# Fitting a minibinder to 5-formyltetrahydrofolate cyclo-ligase

A tryptophan sits in a loop near the C-terminus of 5-formyltetrahydrofolate cyclo-ligase from Liquorilactobacillus, with aspartates close by in the chain. It belongs to the site addressed by our 82-residue minibinder, which approaches mainly with its strands and loops.

Target sequence: MKQKDPTQKLQQEQLLYHQLYDLSAWQKAESIGITMSMSHEINTLPIIKKALTQGKQVYIPKTIHRELKWLAYDPQQLEKTRFGIWEPTASLDQAVDIKQLQLLLVPGVAFTPTGYRVGYGAGFYDRTLSNYPGKSISLVFPEQQIADFLADSWDKPVDLILTPSKIS

Starting binder: MKYELRVVGPNVTIYMPSGVVLVVNHNEDYDKLRIFIFFPEEGKIAQFSTFEEARKYAREQGLSEEEVELISFAEELHRRLR

Predicted structure:
């Protein structure tokens, strides 16, 4: 992905954060799942900090074999993998059941208008979403939007896509 | 060539300096490989079941040989991570 203009990125991020914080799903959630972002992705640290300031429990994923384990966010218990991803170092027996996460912010490379995703561990999130009872939301930059791709039976869309150009 | 790499299990994503994004998704539950070439500026994405098809398409779209070689690099990396 071409390097996004930093001023434009920040402006679009602020619009996406505002939309997120205005959702009833955000306001009602006492626990959230969210990723640690890479440089070209939406910056998730402000969202994490907002959630913590509001007293929400924040969980971040660690990849174990073929699944994601959700561990509490703790800046003192993070490590960077050899591929540049920050993961929690807390014991895996402290992982929470996905059903405890009332809101899940789901990453991806590209998104359809109906919420299907490409890339960034999509299969892991397809399994996660398969029986997930909470709300799933993706925050999407304009350049990540695609019109279509051939979805398979196991692809699971997120419930809601937010974009900077749309308030709805 | 400067690129950014993201790996999750057997899945490989390469962000190329040109803005093109290569995505290698292997669904291990169904043993299905999907390879995507994404052009963010055009909102265009193409999907393939083999790396050979992906390389051929990349050349047809005018990607450089360096970019095509990143597809081959992703193939090798995926093989090692499976």
């Amino acid at each position: 992905m071409k390097q996004k203009d930093p001023t434009q990125k920040l402006q679009q991020e602020q619009l996406l954060y505002h939309q997120l914080y205005d959702l009833s799903a955000w306001q009602k959630a006492e626990s959230i799942g969210i990723t640690m972002s890479m440089s070209h992705e939406i910056n998730t640290l402000p969202i994490i900090k907002k959630a913590l300031t509001q007293g929400k429990q924040v969980y971040i994923p660690k990849t174990i074999h073929r699944e994601l384990k959700w561990l509490a966010y703790d800046p003192q218990q993070l490590e960077k993998t050899r591929f540049g991803i920050w993961e929690p170092t807390a014991s895996l027996d402290q992982a929470v059941d996905i059903k405890q996460l009332q809101l899940l912010l789901v990453p991806g490379v590209a998104f359809t208008p109906t919420g299907y995703r490409v890339g960034y561990g999509a299969g892991f999130y397809d399994r996660t979403l398969s029986n997930y009872p909470g709300k799933s939301i993706s925050l999407v930059f304009p350049e990540q939007q695609i019109a279509d791709f051939l979805a398979d039976s196991w692809d699971k869309p997120v419930d809601l896509i937010l974009t900077p150009s749309k308030i709805s | 060539m400067k690129y950014e790499l993201r790996v999750v299990g057997p899945n490989v994503t390469i962000y190329m300096p040109s803005g093109v994004v290569l995505v290698v998704n292997h669904n291990e539950d169904y043993d299905k490989l999907r390879i995507f070439i994404f052009f963010p500026e055009e909102g265009k994405i193409a999907q393939f079941s083999t790396f050979e098809e992906a390389r051929k398409y990349a050349r047809e779209q005018g990607l450089s040989e360096e970019e095509v070689e990143l597809i081959s690099f992703a193939e090798e990396l995926h093989r090692r991570l499976r």

Every structure and outcome here is computed, and none is measured at the bench. Each mutant is compared with the parent sequence, the best design up to that point.

## Mutant 1

Following Tyr15→Leu and Lys32→Trp, the binder is predicted to bind far more weakly. In the parent, strand residue Tyr15 packs and hydrogen-bonds with target His40, while loop residue Lys32 lies against target Trp154. The mutant finds no reliable placement, so we cannot tell which mutation does the damage.

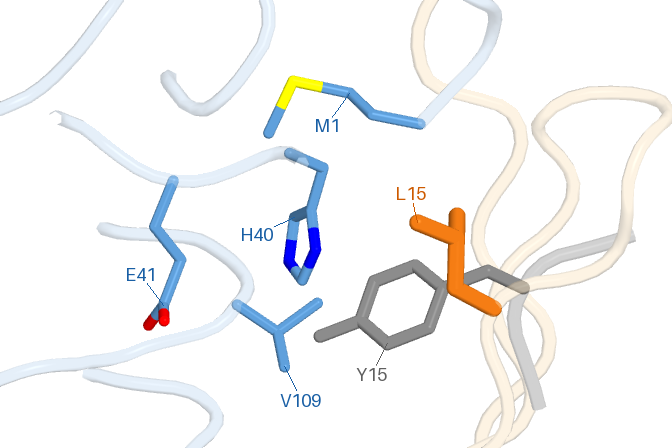
Tyr15→Leu near target His40 and Glu41, with the old side chain gray, the new one orange and target residues blue. Dashes in these pictures mark polar contacts in a single prediction; the discussion ignores those that don't recur across predictions.

## Mutant 2

Introducing Leu5→Ile, Asn25→Gln and Glu28→Pro raises predicted binding, and this becomes the parent sequence. The contacts hardly explain why. Ile5 only grazes target Phe83, where leucine packed, and Gln25 brushes target Val118, Gly119 and Ala122. Pro28 stays against target Arg66 without the salt bridge. Elsewhere, binder Leu77 gains packing on Phe83, and Tyr15 loses its hydrogen bond.

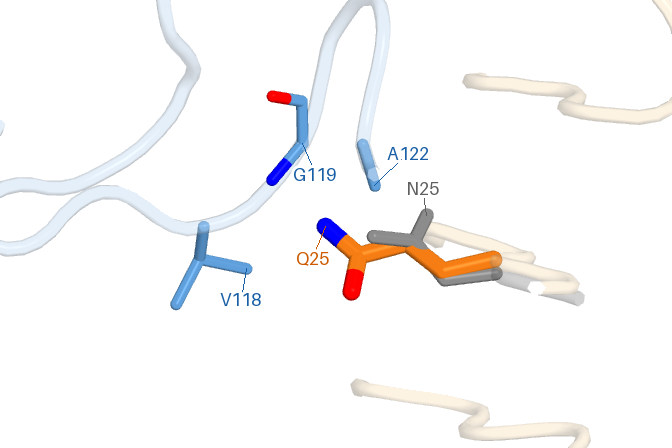
Asn25→Gln beside target Val118, Gly119 and Ala122.

## Mutant 3

When Gly9→Arg and Phe36→Leu are modeled, the complex is greatly destabilized. Binder Phe36 spans target Val118 and Phe149, whereas the smaller leucine keeps only Phe149. Arg9 finds no lasting partner, and binder Leu77 leaves target Phe83. Reduced hydrophobic cover is a plausible cause, as is losing a flexible loop glycine.

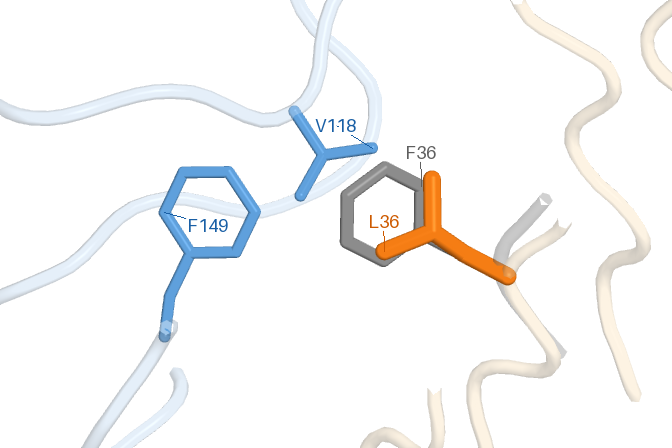
Phe36→Leu with target Val118 and Phe149.

## Mutant 4

With Glu4→Tyr and Val7→Ala, predicted binding is about equivalent to the parent's, so neither is kept. Both lie in the binder's first strand. Glu4 packs on target Met38 and His40 and hydrogen-bonds to Ser39 and His40; tyrosine trades all this for packing on target Met1. Alanine still reaches target Phe83, now joined by binder Ile5.

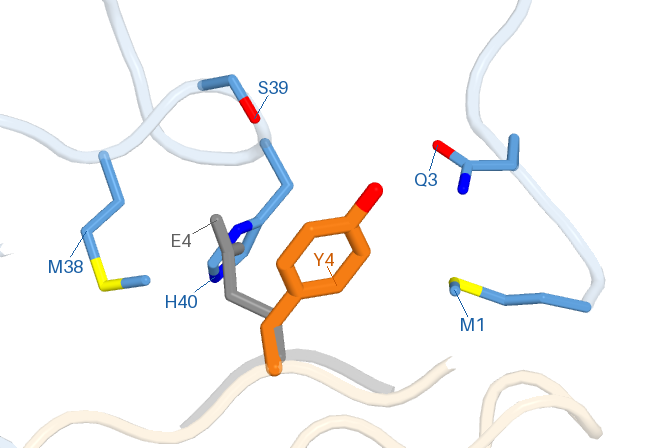
Glu4→Tyr among target Met1, Met38, Ser39 and His40.

## Mutant 5

The Arg6→Phe, Gln47→Ile mutant is expected to bind much worse, and we drop it. Binder Arg6 packs on target Met38, Ile85 and Tyr120, hydrogen-bonds to the Met36 backbone and pairs with target Glu41. Phenylalanine offers only packing, on Met38 and His40. Ile47 likewise exchanges a hydrogen bond to the target Leu150 backbone for packing on Phe149. Nonpolar contact seems a poor substitute at one or both positions.

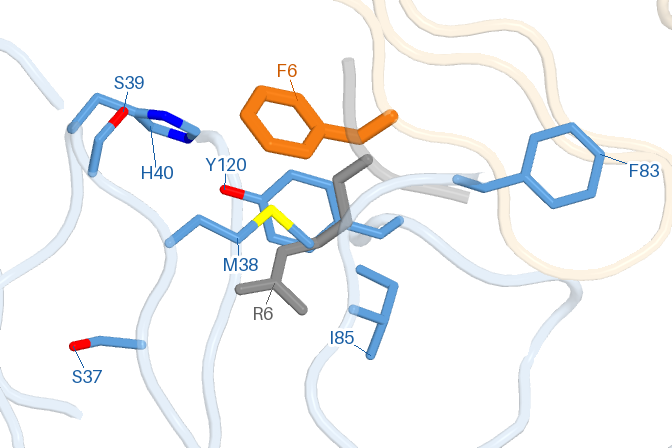
Arg6→Phe with target Met38, His40, Ile85 and Tyr120.

## Mutant 6

Together, Phe38→Met, Ile45→Asp and Leu77→Ser are predicted to weaken binding severely. Binder Phe38 covers target Val109, Ala110, Gln144 and Ile146; methionine retains only Ala110 and Ile146. Asp45 puts a charge where isoleucine packed on target Val118 and Ile146, and Ser77, in a binder helix, lets go of target Phe83. All three reduce hydrophobic contact, so they may share the blame.

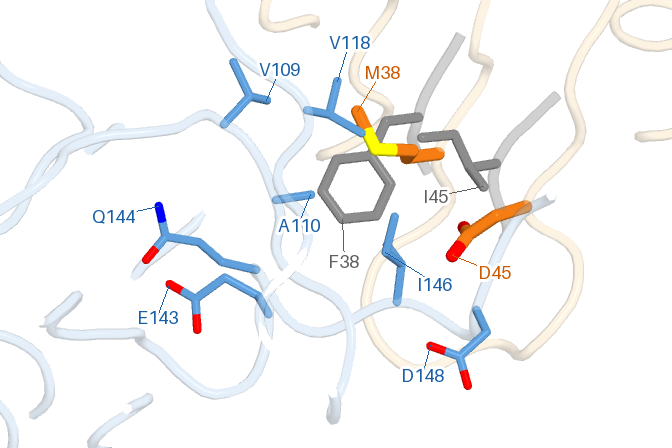
Phe38→Met and Ile45→Asp facing target Val109, Ala110, Val118 and Ile146.

## Mutant 7

After Val8→Leu and Pro17→Lys, modeled binding is about as strong as before, and the parent stands. Leu8 keeps valine's packing on target Tyr120, Gly121 and Phe124 and extends to Thr63 and Leu68. Lys17, like the proline, merely skims target Lys2. There appears to be room at position 8, with no evident reward for filling it.

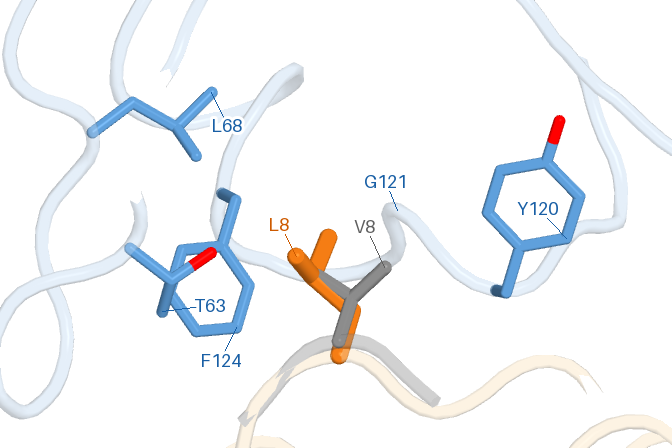
Val8→Leu among target Thr63, Leu68, Tyr120 and Phe124.

## Mutant 8

Introducing Gly43→Arg and Ile45→Leu leaves predicted binding essentially intact, and neither is retained. In the binder's fifth strand, Arg43 packs on target Glu143 without forming a salt bridge. Leu45 keeps target Val118 but swaps Ile146 for Phe149, which binder Phe36 relinquishes. This looks like a reshuffling of hydrophobic contact.

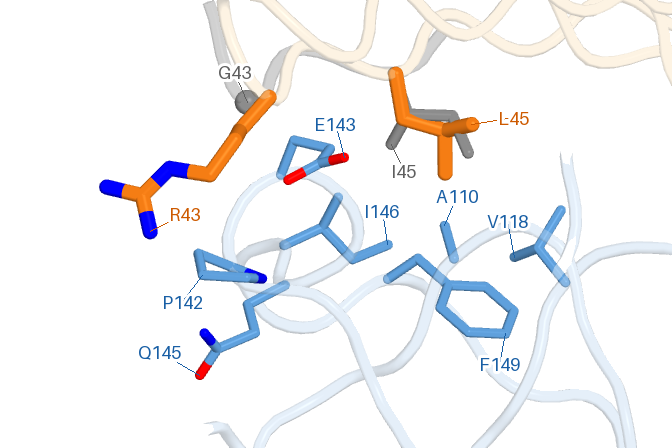
Ile45→Leu and Gly43→Arg near target Val118, Glu143, Ile146 and Phe149.

## Mutant 9

Modeling Glu4→Gln, Gly19→Tyr and Glu41→Ile destabilizes the complex. Gln4 preserves the glutamate's contacts, so suspicion falls on the other two. Tyr19 loses glycine's backbone hydrogen bond to target Met1 and rests on target Lys2 instead. Binder Ile41 also packs on that lysine, but cannot form the salt bridge glutamate made.

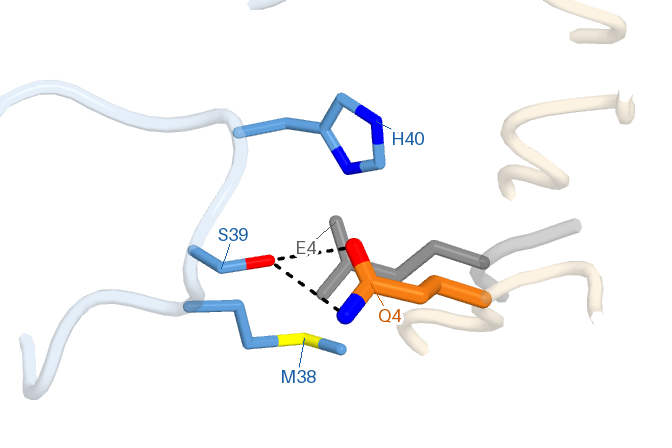
Glu4→Gln with target Met38, Ser39 and His40.

## Mutant 10

Val7→Met, Tyr15→Gln and Lys32→His give weaker predicted binding than the parent. Met7 still packs on target Phe83, and Gln15 even adds a hydrogen bond to target His40. His32 stays on target Trp154, but its link to Asp152 goes from salt bridge to hydrogen bond. That lost charge may matter, as may binder Arg6 slipping off target Met38.

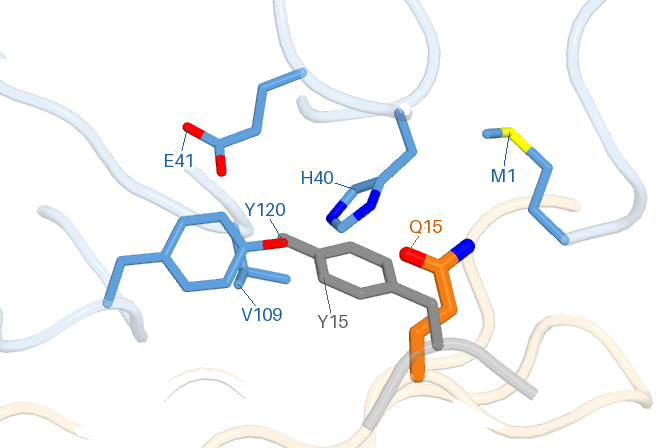
Tyr15→Gln near target His40, Glu41 and Tyr120.

## Mutant 11

The His26→Leu, Gly43→Gln mutant is expected to bind better and becomes the parent sequence. Glycine scarcely reached the target, whereas Gln43 hydrogen-bonds to the backbone of target Pro142 and Gln145 and packs on Glu143. Arginine packed here without those bonds, so the amide is an attractive explanation. However, Leu26 now brushes target Gly123, and the adjacent binder loop shifts: Pro28 moves from target Arg66 to Gly123, and Asp29 loses its salt bridge to target Arg127.

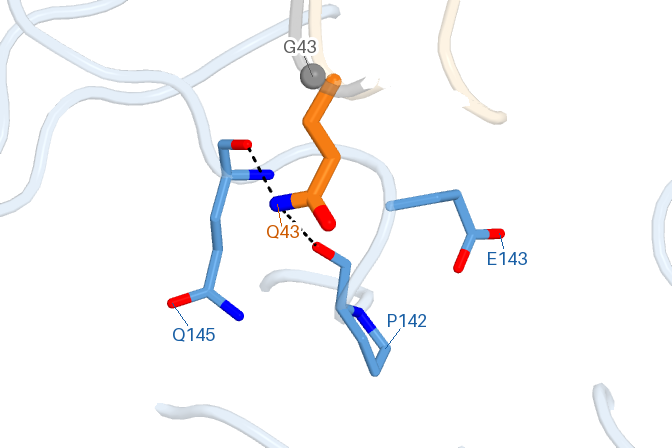
Gly43→Gln with target Pro142, Glu143 and Gln145.

## Mutant 12

In combination, Lys2→Leu, Glu4→Tyr and Ala46→Gly are predicted to strengthen binding, and all three are carried forward. Binder Leu2 packs on target Met1, where lysine had no stable contact. Tyr4 gives up glutamate's hydrogen bonds but packs across target Met1, Met38 and His40. Position 46 makes no lasting contact either way. Tyr4 brought no gain in mutant 4, so the benefit may depend on its company, perhaps a small hydrophobic cluster with Leu2.

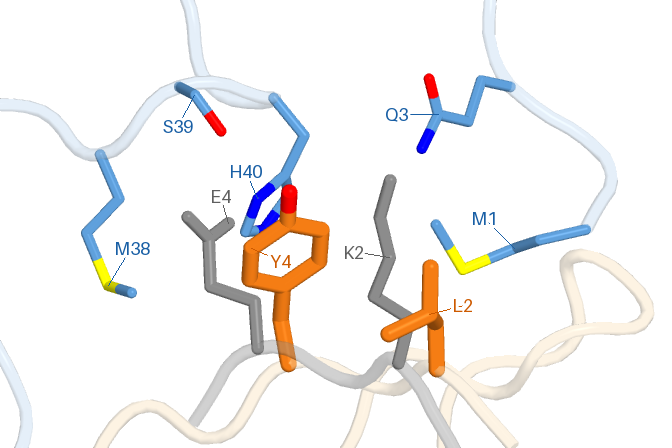
Glu4→Tyr and Lys2→Leu near target Met1, Met38 and His40.

## Mutant 13

Following Lys32→Arg, Phe38→Lys and Ile45→Leu, predicted binding is far weaker. Arg32 keeps the salt bridge to target Asp152. Leu45, tolerated in mutant 8, trades target Val118 for Phe149. Lys38 is the likeliest culprit: although it hydrogen-bonds to the target Glu143 backbone, it loses Val109 and brings a charge beside Ala110 and Ile146. Binder Gln43 also loses its hold on Pro142 and Glu143.

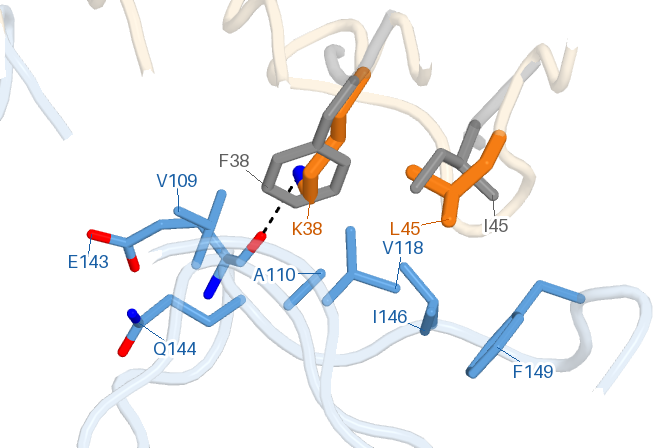
Phe38→Lys and Ile45→Leu near target Val109, Val118, Glu143 and Ile146.

## Mutant 14

Introducing Tyr4→Arg, Met16→Thr and Pro28→Gly leaves modeled binding about the same, so the parent remains. Arg4 keeps only target His40, and Thr16 loses a faint touch on target Met1. Gly28 gives up proline's packing on target Gly123 and Trp154 and its backbone hydrogen bond to Arg127. Binder Tyr30 gains target Phe124, but the contacts do not really explain why these losses cost so little.

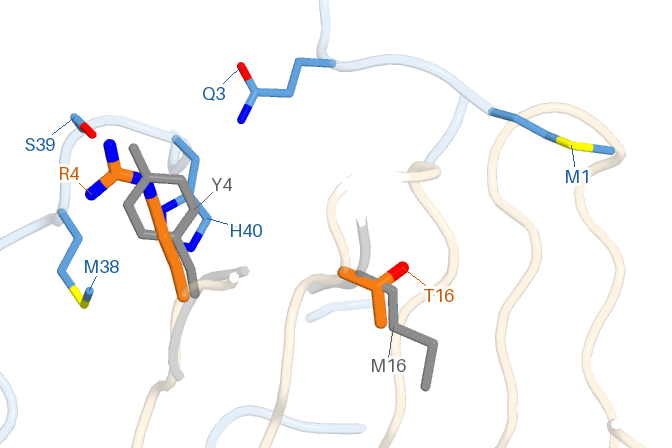
Tyr4→Arg and Met16→Thr near target Met1, Met38 and His40.

## Mutant 15

When Arg6→Val, Pro40→His and Gln47→Leu are modeled, the complex is strongly destabilized. Of arginine's whole network, Val6 retains only packing on target Tyr120. Leu47 loses the hydrogen bond to target Leu150, while binder His40 packs on target Glu143 as proline did. As in mutant 5, positions 6 and 47 turn nonpolar together, so their contributions cannot be separated.

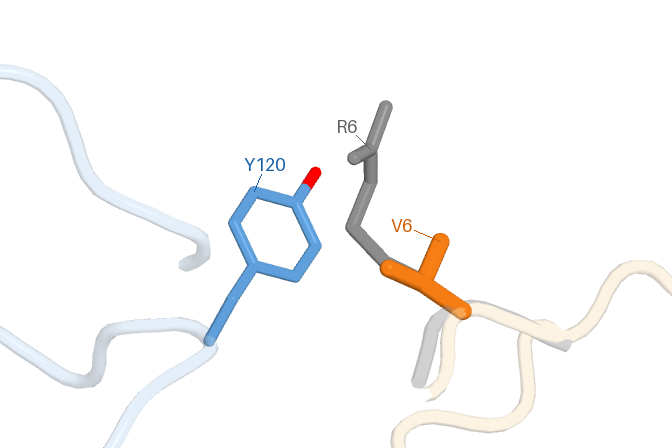
Arg6→Val beside target Tyr120, with the old binder laid onto the new pose.

## What this target wants

The best design is mutant 12, which includes the mutations from mutants 2 and 11. Its interface is confidently modeled, and its predicted binding is far better than the starting binder's.

Final binder: MLYYIRVVGPNVTIYMPSGVVLVVQLNPDYDKLRIFIFFPEEQKIGQFSTFEEARKYAREQGLSEEEVELISFAEELHRRLR

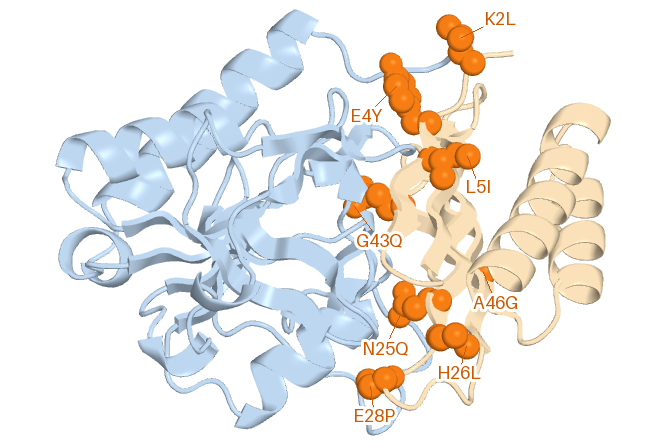
The final complex, target pale blue and binder pale orange, with side chains that differ from the start as orange spheres.

The predictions favor a hydrophobic center held by well-placed polar groups, though every inference rests on combined mutations. Binder positions 36 and 38 appear to need aromatic rings, and 45 a branched aliphatic side chain, to cover target Val109, Ala110, Val118, Ile146 and Phe149. Position 6 favors arginine, which combines packing with a salt bridge to target Glu41. Glutamines at 43 and 47 suit the target's available backbone groups.

Around the rim, the models favor keeping binder Tyr15 on target His40, a positive charge at 32 facing target Asp152, and binder Glu41 paired with target Lys2. Leucine at 2 suits target Met1, while positions 4, 7, 8 and 28 seem more forgiving. Avoid shrinking the central aromatics, placing charge on the hydrophobic patch, or replacing the polar anchors with side chains that can only pack.